Client: Which surface of the target does this nanobody cover? The target is a DUF86 domain-containing protein from Burkholderiaceae.

Target: MPTAGERCEHVLEAIDRISAYVNGSDEQAFLQNDVLRDACYYRFVVIGEAADCLCRDCSNEISQLRGQHPGLAMGLSFAHKLRTRLAHIYHHVDPTIVWATIQKDLPQLRADIIALRSLLP

Starting binder: EVQLVESGGGLVQPGGSLTLSCAASGFTFSGARMAWYRQAPGKKRELVAGVNSVDITLYMDSVKGRFTISRDNAKNSVYLQMNSLRAEDTAVYYCAASVGKYGSETYWGQGTLVTVSS

The predicted pose of the binder on its target:
């Protein structure tokens, strides 16, 4: 079983891979490139799985921070929620929402995970 | 100065409906994670519903199908539509904002009381 620290590294690596995949692309290119979208969707599944496991299996480490970082707990839940949607309704998820998540939410999640990692033993 | 001002609380009968509103100012609203929390007497404050900057929503299990969170970025407002209210929904409801620019700080409104009583 991966530790909480290892799961944080999985999230950070997946975020960085998404950033690399979309580098140099705009929203239109993302909307028209099925291979690029599939690669990003897979990385969101990785992020969501690790986030869910952090909340479920490492709850002691997370619960101590919940009072000081309620936004982190919400961020992990949103990451899991996106992954659940992609796993069940892949063809029906609006890719503009996925693009906006990459641009607007992932940087915040990355910062949250770095902060969480720094507080783990 | 960050401000979150809740309104819409009140007394309602079981099965009734209420809409809570939260007007926000002092931060970039469109980039924030917004949420409603509630605190019943003698209980810990708990997350009821959240909506992130890209309109992905989440709900606690006991309110799924009854409550709907929404945001209006043009009005810097977040709403909680509460339907099929039950006695256990009685609590002070708080609007909250999480803004990454401030190091994951969470800002809270003053709360609005919802009482579900026959």
């Amino acid at each position: 079983m991966p530790t909480a620290g290892e799961r944080c590294e999985h999230v950070l690596e997946a975020i960085d891979r998404i950033s690399a995949y979309v580098n140099g692309s705009d929203e239109q290119a993302f909307l028209q490139n099925d291979v690029l979208r599939d690669a990003c969707y897979y990385r969101f599944v990785v992020i969501g799985e690790a986030a869910d496991c952090l909340c479920r299996d490492c709850s002691n480490e997370i619960s101590q921070l919940r009072g000081q970082h309620p936004g982190l707990a919400m961020g992990l839940s949103f990451a899991h929620k996106l992954r659940t949607r992609l796993a069940h309704i892949y063809h029906h998820v609006d890719p503009t929402i996925v693009w906006a998540t990459i641009q607007k939410d992932l940087p915040q999640l990355r910062a949250d995970i770095i902060a969480l990692r720094s507080l783990l033993p | 100065e960050v401000q979150l001002v809740e309104s819409g609380g009140g007394l309602v009968q079981p099965g009734g409906s209420l809409t809570l509103s939260c007007a926000a100012s002092g931060f970039t609203f469109s980039g924030a994670r917004m949420a409603w929390y509630r605190q019943a007497p003698g209980k810990k404050r708990e997350l009821v519903a959240g909506v992130n900057s890209v309109d992905i929503t989440l709900y606690m299990d006991s309110v799924k199908g009854r409550f709907t969170i929404s945001r209006d970025n043009a009005k810097n407002s977040v709403y909680l539509q509460m339907n099929s209210l039950r006695a256990e929904d009685t609590a002070v409801y708080y609007c909250a904002a999480s803004v990454g620019k401030y190091g994951s700080e969470t800002y809270w409104g003053q709360g609005t009381l919802v009482t579900v009583s026959s």

Consultant: A mostly helical patch, where the target's hydrophobic Pro70, Met74 and Phe78 lie among charged and polar residues. Numbering is sequential along each chain, not by antibody convention. All structures and binding effects here are computed, not measured.

Client: The binder's CDR3 Ser98 grazes target Gly71, Met74 and Gln108. What is the net effect of threonine in its place?

Consultant: Essentially none is predicted, so serine stays. The similar threonine grazes the same residues.

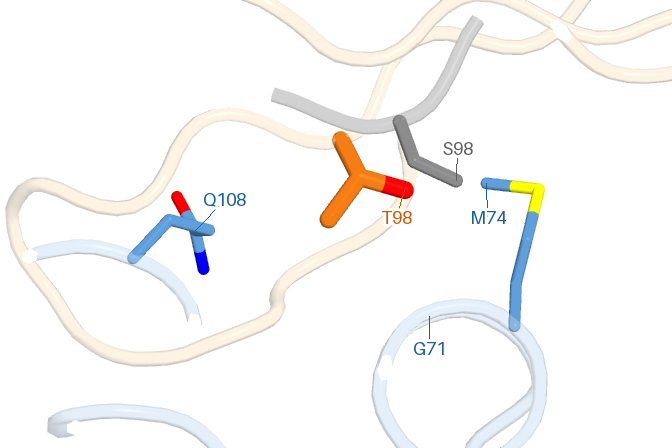
Threonine (orange) in place of Ser98 (gray), with target Gly71, Met74 and Gln108 (blue). In every panel, a dashed line is a polar contact in that particular model; a bond that most other predictions lack is treated as absent in the text.

Client: Gly31 in CDR1 and Gly100 in CDR3 both skim target Gln108. Which way do tryptophan in place of Gly31 and tyrosine in place of Gly100 push binding?

Consultant: Upward, by prediction, making this the best design so far. Trp31 rests on target Lys104, and Tyr100 on target Pro107, Gln108 and Ala111. The rings probably cover surface that glycine leaves bare, though neither earns separate credit.

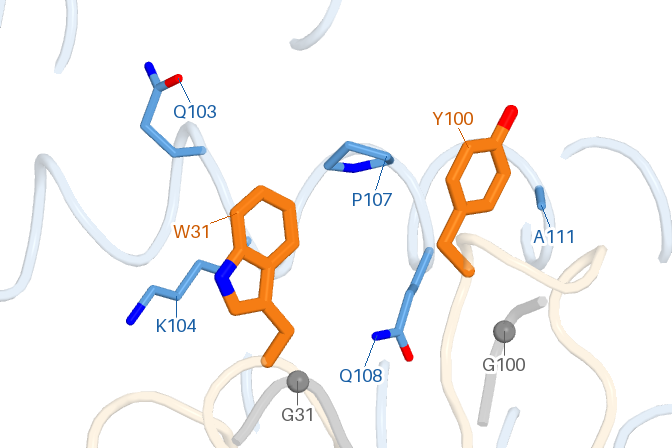
Tryptophan and tyrosine in place of Gly31 and Gly100, with target Lys104, Pro107, Gln108 and Ala111.

Client: Would tryptophan in place of CDR1 Ser30, which just reaches target Lys104, make it bind any differently?

Consultant: Yes, much more weakly in the model. Trp30 lies against that lysine, so the contacts don't explain the loss.

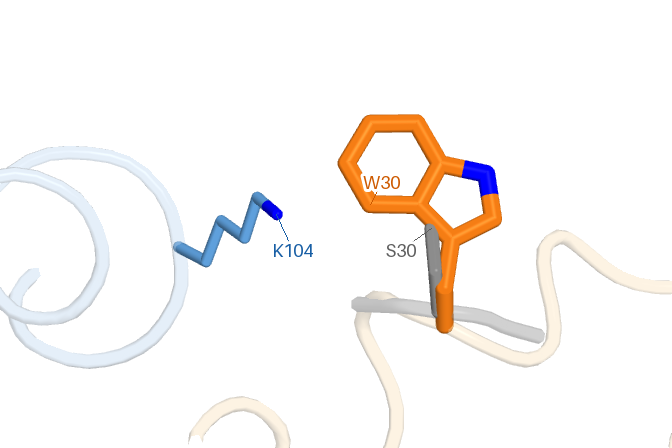
Tryptophan in place of Ser30, with target Lys104.

Client: CDR2 Asn52 meets target Phe78, and CDR3 Ser104 brushes target His69, Gln108 and Ala111. Do aspartate in place of Asn52 and threonine in place of Ser104 damage the interface?

Consultant: Yes, predicted binding suffers greatly. This mutant has no reliable bound arrangement, and either change could be responsible.

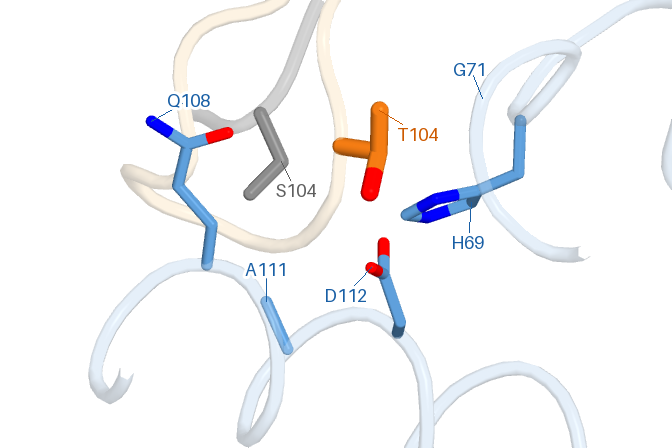
Threonine in place of Ser104, overlaid on the earlier pose, with target His69, Gln108 and Ala111.

Client: CDR1 Arg33 contacts target Met74, Phe78 and Gln108, with salt bridges to Asp105 and Asp112. CDR2 Ile56 touches target Phe78, Lys81, Leu82 and Arg85. What is the net effect of isoleucine in place of Arg33 and glutamate in place of Ile56?

Consultant: A predicted gain, and both carry forward. Ile33 sits on target Met74, while Glu56 touches target Phe78 and forms a salt bridge with Arg85. Binder Ser53 gains a hydrogen bond to target Asp105. Together, these may outweigh the lost salt bridges.

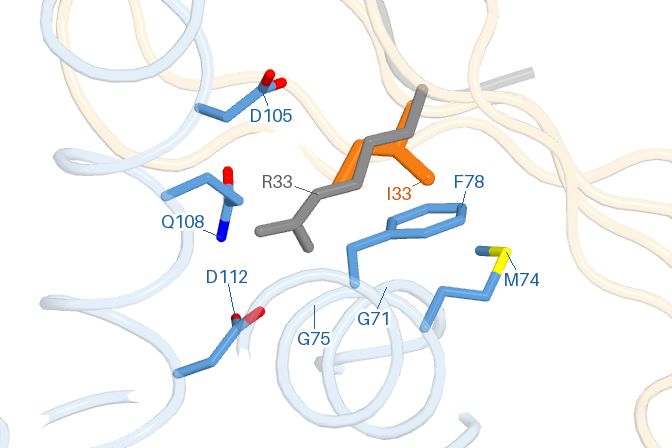
Isoleucine in place of Arg33, with target Met74, Phe78, Asp105 and Asp112.

Client: Binder Trp31 leans on target Lys104. In which direction does leucine in its place push binding?

Consultant: Sharply downward, as computed. Leu31 makes no lasting contact, probably lacking the ring's reach along the lysine's carbon chain.

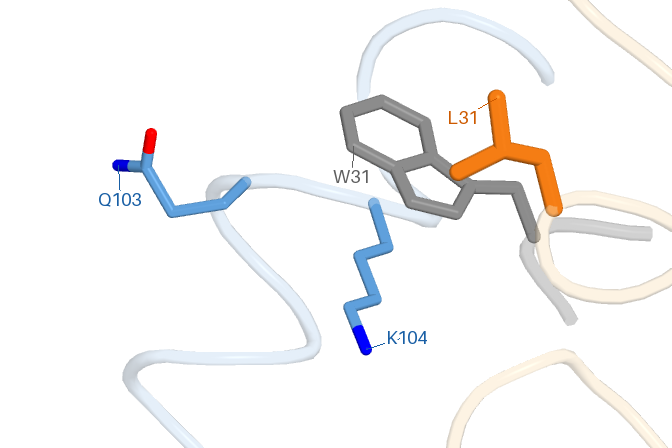
Leucine in place of Trp31, with target Gln103 and Lys104.

Client: Binder Ser98 now hydrogen-bonds to target Gln108. Would threonine in its place alter binding in this setting?

Consultant: Yes, far weaker binding is predicted, with no dependable placement. The extra methyl, tolerated earlier, may no longer fit the altered interface.

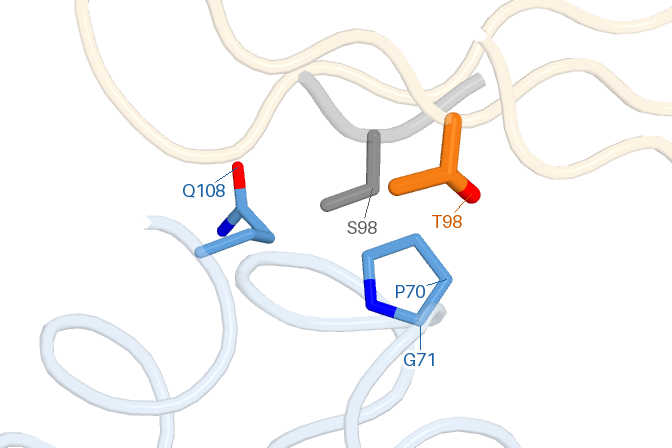
Threonine in place of Ser98, with target Pro70, Gly71 and Gln108.

Client: Do glutamine in place of Trp31, which covers target Lys104, and valine in place of CDR2 Gly50, which grazes target Met74 and Phe78, harm the interface?

Consultant: Yes, modelled binding suffers badly, and the binder's position becomes uncertain. Ring loss or crowding by valine could be the cause.

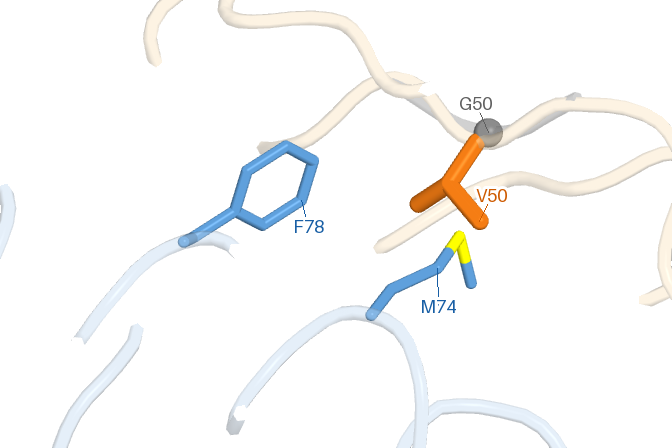
Valine in place of Gly50, overlaid on the earlier pose, with target Met74 and Phe78.

Client: Binder Tyr100 lies across target Pro107, Gln108 and Ala111, its backbone hydrogen-bonded to that glutamine. What is the net effect of phenylalanine in its place?

Consultant: A large predicted loss, with no trustworthy bound structure. Only the hydroxyl is removed, and the contacts don't show why it matters.

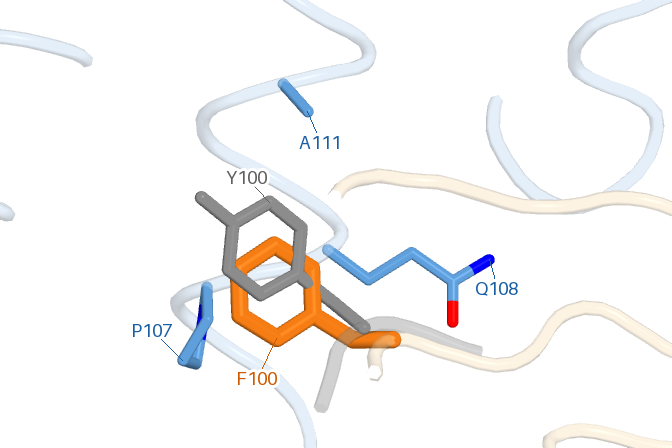
Phenylalanine in place of Tyr100, with target Pro107, Gln108 and Ala111.

Client: Which way does binding move with leucine in place of Trp31, against target Lys104, and isoleucine in place of Glu56, against target Phe78 and Arg85?

Consultant: Steeply downward in the prediction, leaving no credible placement. Leucine alone is already costly, so isoleucine's share is unclear.

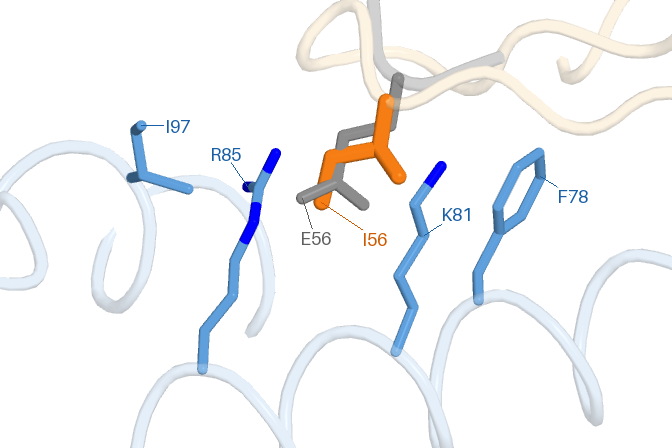
Isoleucine in place of Glu56, with target Phe78, Lys81 and Arg85.

Client: Would valine in place of CDR1 Ala35, which touches target Met74, make it bind differently?

Consultant: Yes, more strongly by prediction, so valine is kept. It only brushes target Pro70 and Gly71, but binder Arg45 and Ser98 now press against target Arg66 and Gln108, respectively. The benefit may be indirect.

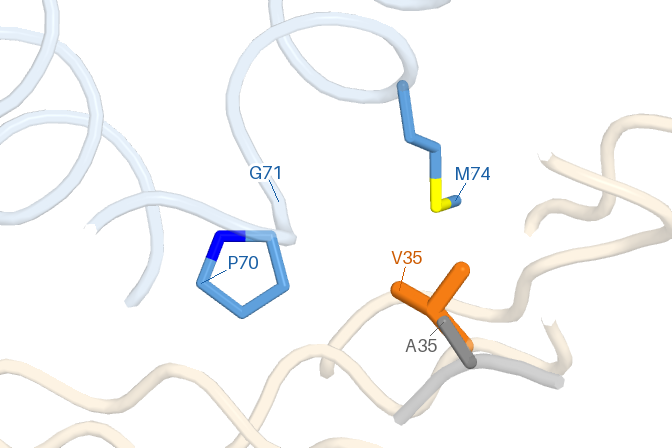
Valine in place of Ala35, with target Pro70, Gly71 and Met74.

Client: In CDR3, Ser104 skims target Gln108, while Thr106 touches target Gln68 and Pro70 and hydrogen-bonds to the Gln68 backbone. Do glycine in place of Ser104 and proline in place of Thr106 damage the interface?

Consultant: Yes, binding is expected to suffer. Pro106 meets target Gly67, Gln68 and Pro70 but cannot donate that hydrogen bond. Glycine may also loosen the loop.

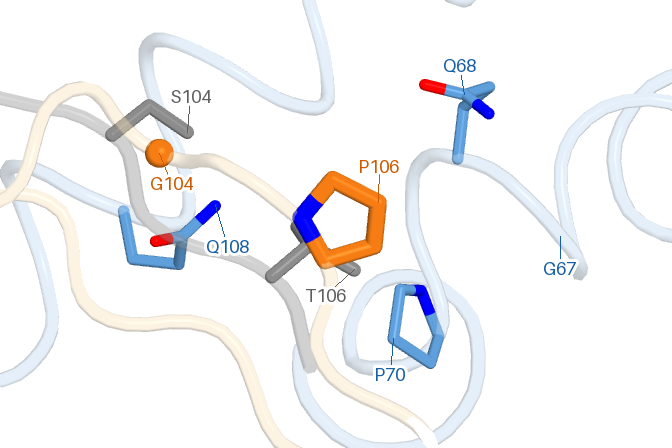
Glycine and proline in place of Ser104 and Thr106, with target Gly67, Gln68, Pro70 and Gln108.

Client: CDR3 Tyr102 has no consistent target contact. What is the net effect of arginine in its place?

Consultant: A computed gain, and this mutant becomes the best design so far. Arg102 has no steady partner either. Binder Val54 gains contact with target Phe78, but the cause remains unclear.

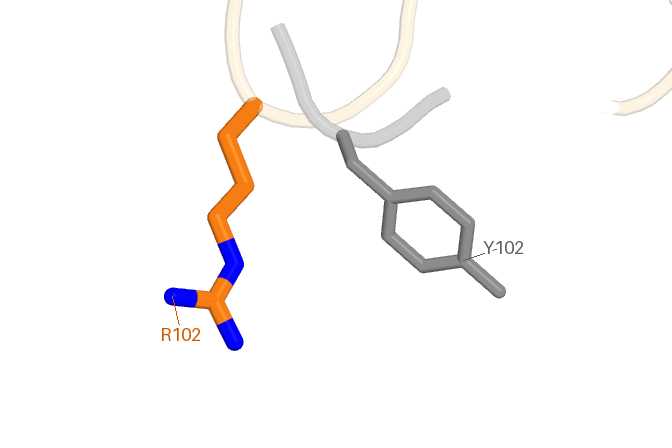
Arginine in place of Tyr102, with no target residue close enough to draw.

Client: Binder Glu56 still meets target Phe78 and Arg85, and binder Ser104 now hydrogen-bonds to target Gln108. Where do isoleucine in place of Glu56 and phenylalanine in place of Ser104 push binding?

Consultant: Nowhere much in the model, so neither is kept. Ile56 touches target Phe78 and Lys81, and Phe104 covers target His69, Gln108, Ala111 and Asp112. New packing may offset the lost salt bridge and hydrogen bond.

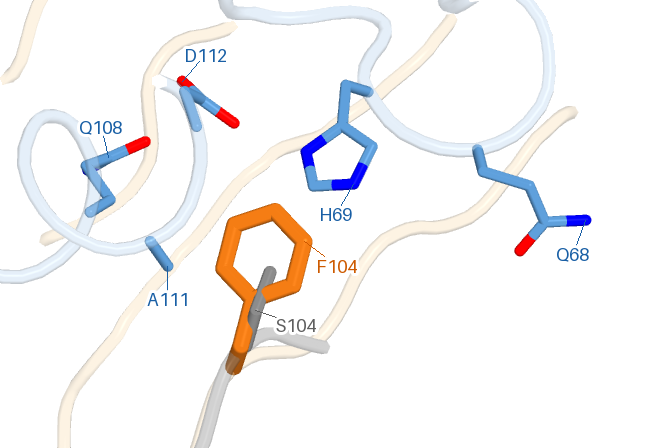
Phenylalanine in place of Ser104, with target His69, Gln108, Ala111 and Asp112.

Client: CDR2 Val54 nestles against target Phe78, Ile97 and Ala100, and CDR3 Ala96 against target Pro70. Would methionine in place of Val54 and tyrosine in place of Ala96 alter binding?

Consultant: Yes, it is predicted to be much weaker. Met54 meets target Phe78 and Asp105, Tyr96 hardly reaches target Pro70, and binder Tyr37 loses its hydrogen bond to that proline's backbone. The added bulk may displace the binder.

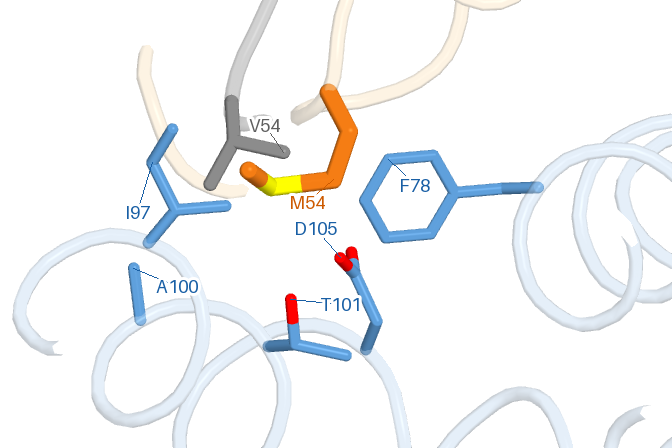
Methionine in place of Val54, with target Phe78, Ile97, Ala100 and Asp105.

Client: Binder Ile33 contacts target Met74, while CDR2 Ser53 touches target Lys104 and hydrogen-bonds to Asp105. Do leucine in place of Ile33 and asparagine in place of Ser53 hurt the interface?

Consultant: Yes, expected binding falls severely, and no convincing complex emerges. Either new shape might disrupt a close fit.

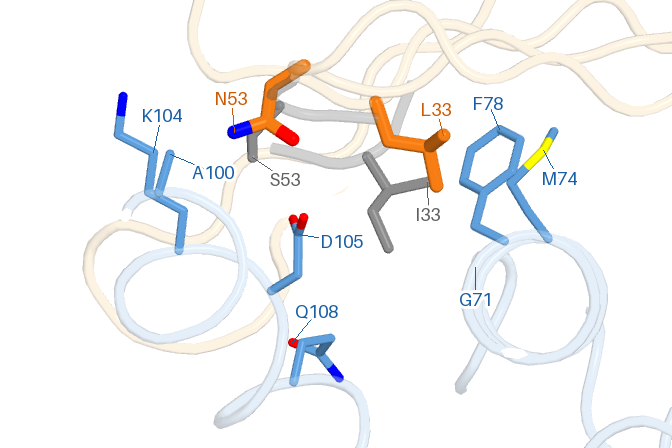
Leucine and asparagine in place of Ile33 and Ser53, with target Met74, Lys104 and Asp105.

Client: Binder Asn52 now rests on target Met74. What is the net effect of aspartate alone in its place?

Consultant: A large predicted loss. Asp52 sits near target Asp105, so the negative charges probably repel. That could also account for the earlier mutant carrying this change.

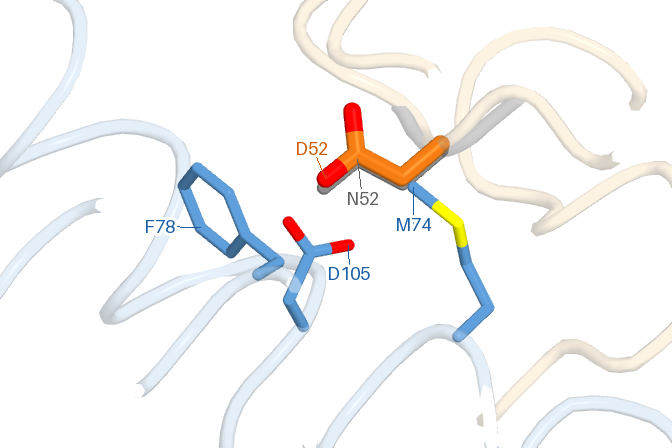
Aspartate in place of Asn52, with target Met74, Phe78 and Asp105.

Client: Which design comes out best overall?

Consultant: The one with Trp31, Ile33, Val35, Glu56, Tyr100 and Arg102. It is predicted to bind far better than the start, with a confidently modelled interface.

Its sequence: EVQLVESGGGLVQPGGSLTLSCAASGFTFSWAIMVWYRQAPGKKRELVAGVNSVDETLYMDSVKGRFTISRDNAKNSVYLQMNSLRAEDTAVYYCAASVYKRGSETYWGQGTLVTVSS

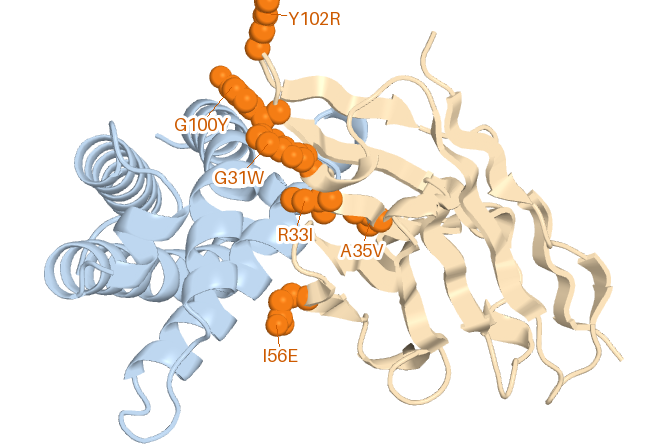
The whole final complex, target pale blue and binder pale orange, with side chains that differ from the start as orange spheres.

Client: What does this target want from a binder?

Consultant: The predictions favor large aromatics at two binder positions: Trp31 against target Lys104, and Tyr100, hydroxyl included, over target Pro107, Gln108 and Ala111. Compact hydrophobic side chains at binder positions 33, 35, 54 and 96 suit the target's Pro70, Met74 and Phe78 patch. Arg102 is favored without an evident partner.

Among polar residues, the predictions favor a neutral Asn52 and hydrogen bonds from binder Tyr37, Ser53, Ser98 and Thr106. Glu56 pairs with target Arg85, although isoleucine there does about as well when combined with binder Phe104.

They argue against negative charge near target Asp105, smaller replacements for binder Trp31, and extra bulk at binder positions 30 and 98. Bulk at 50, 53, 54 and 96 and proline at 106 also look risky, though that evidence comes only from paired changes.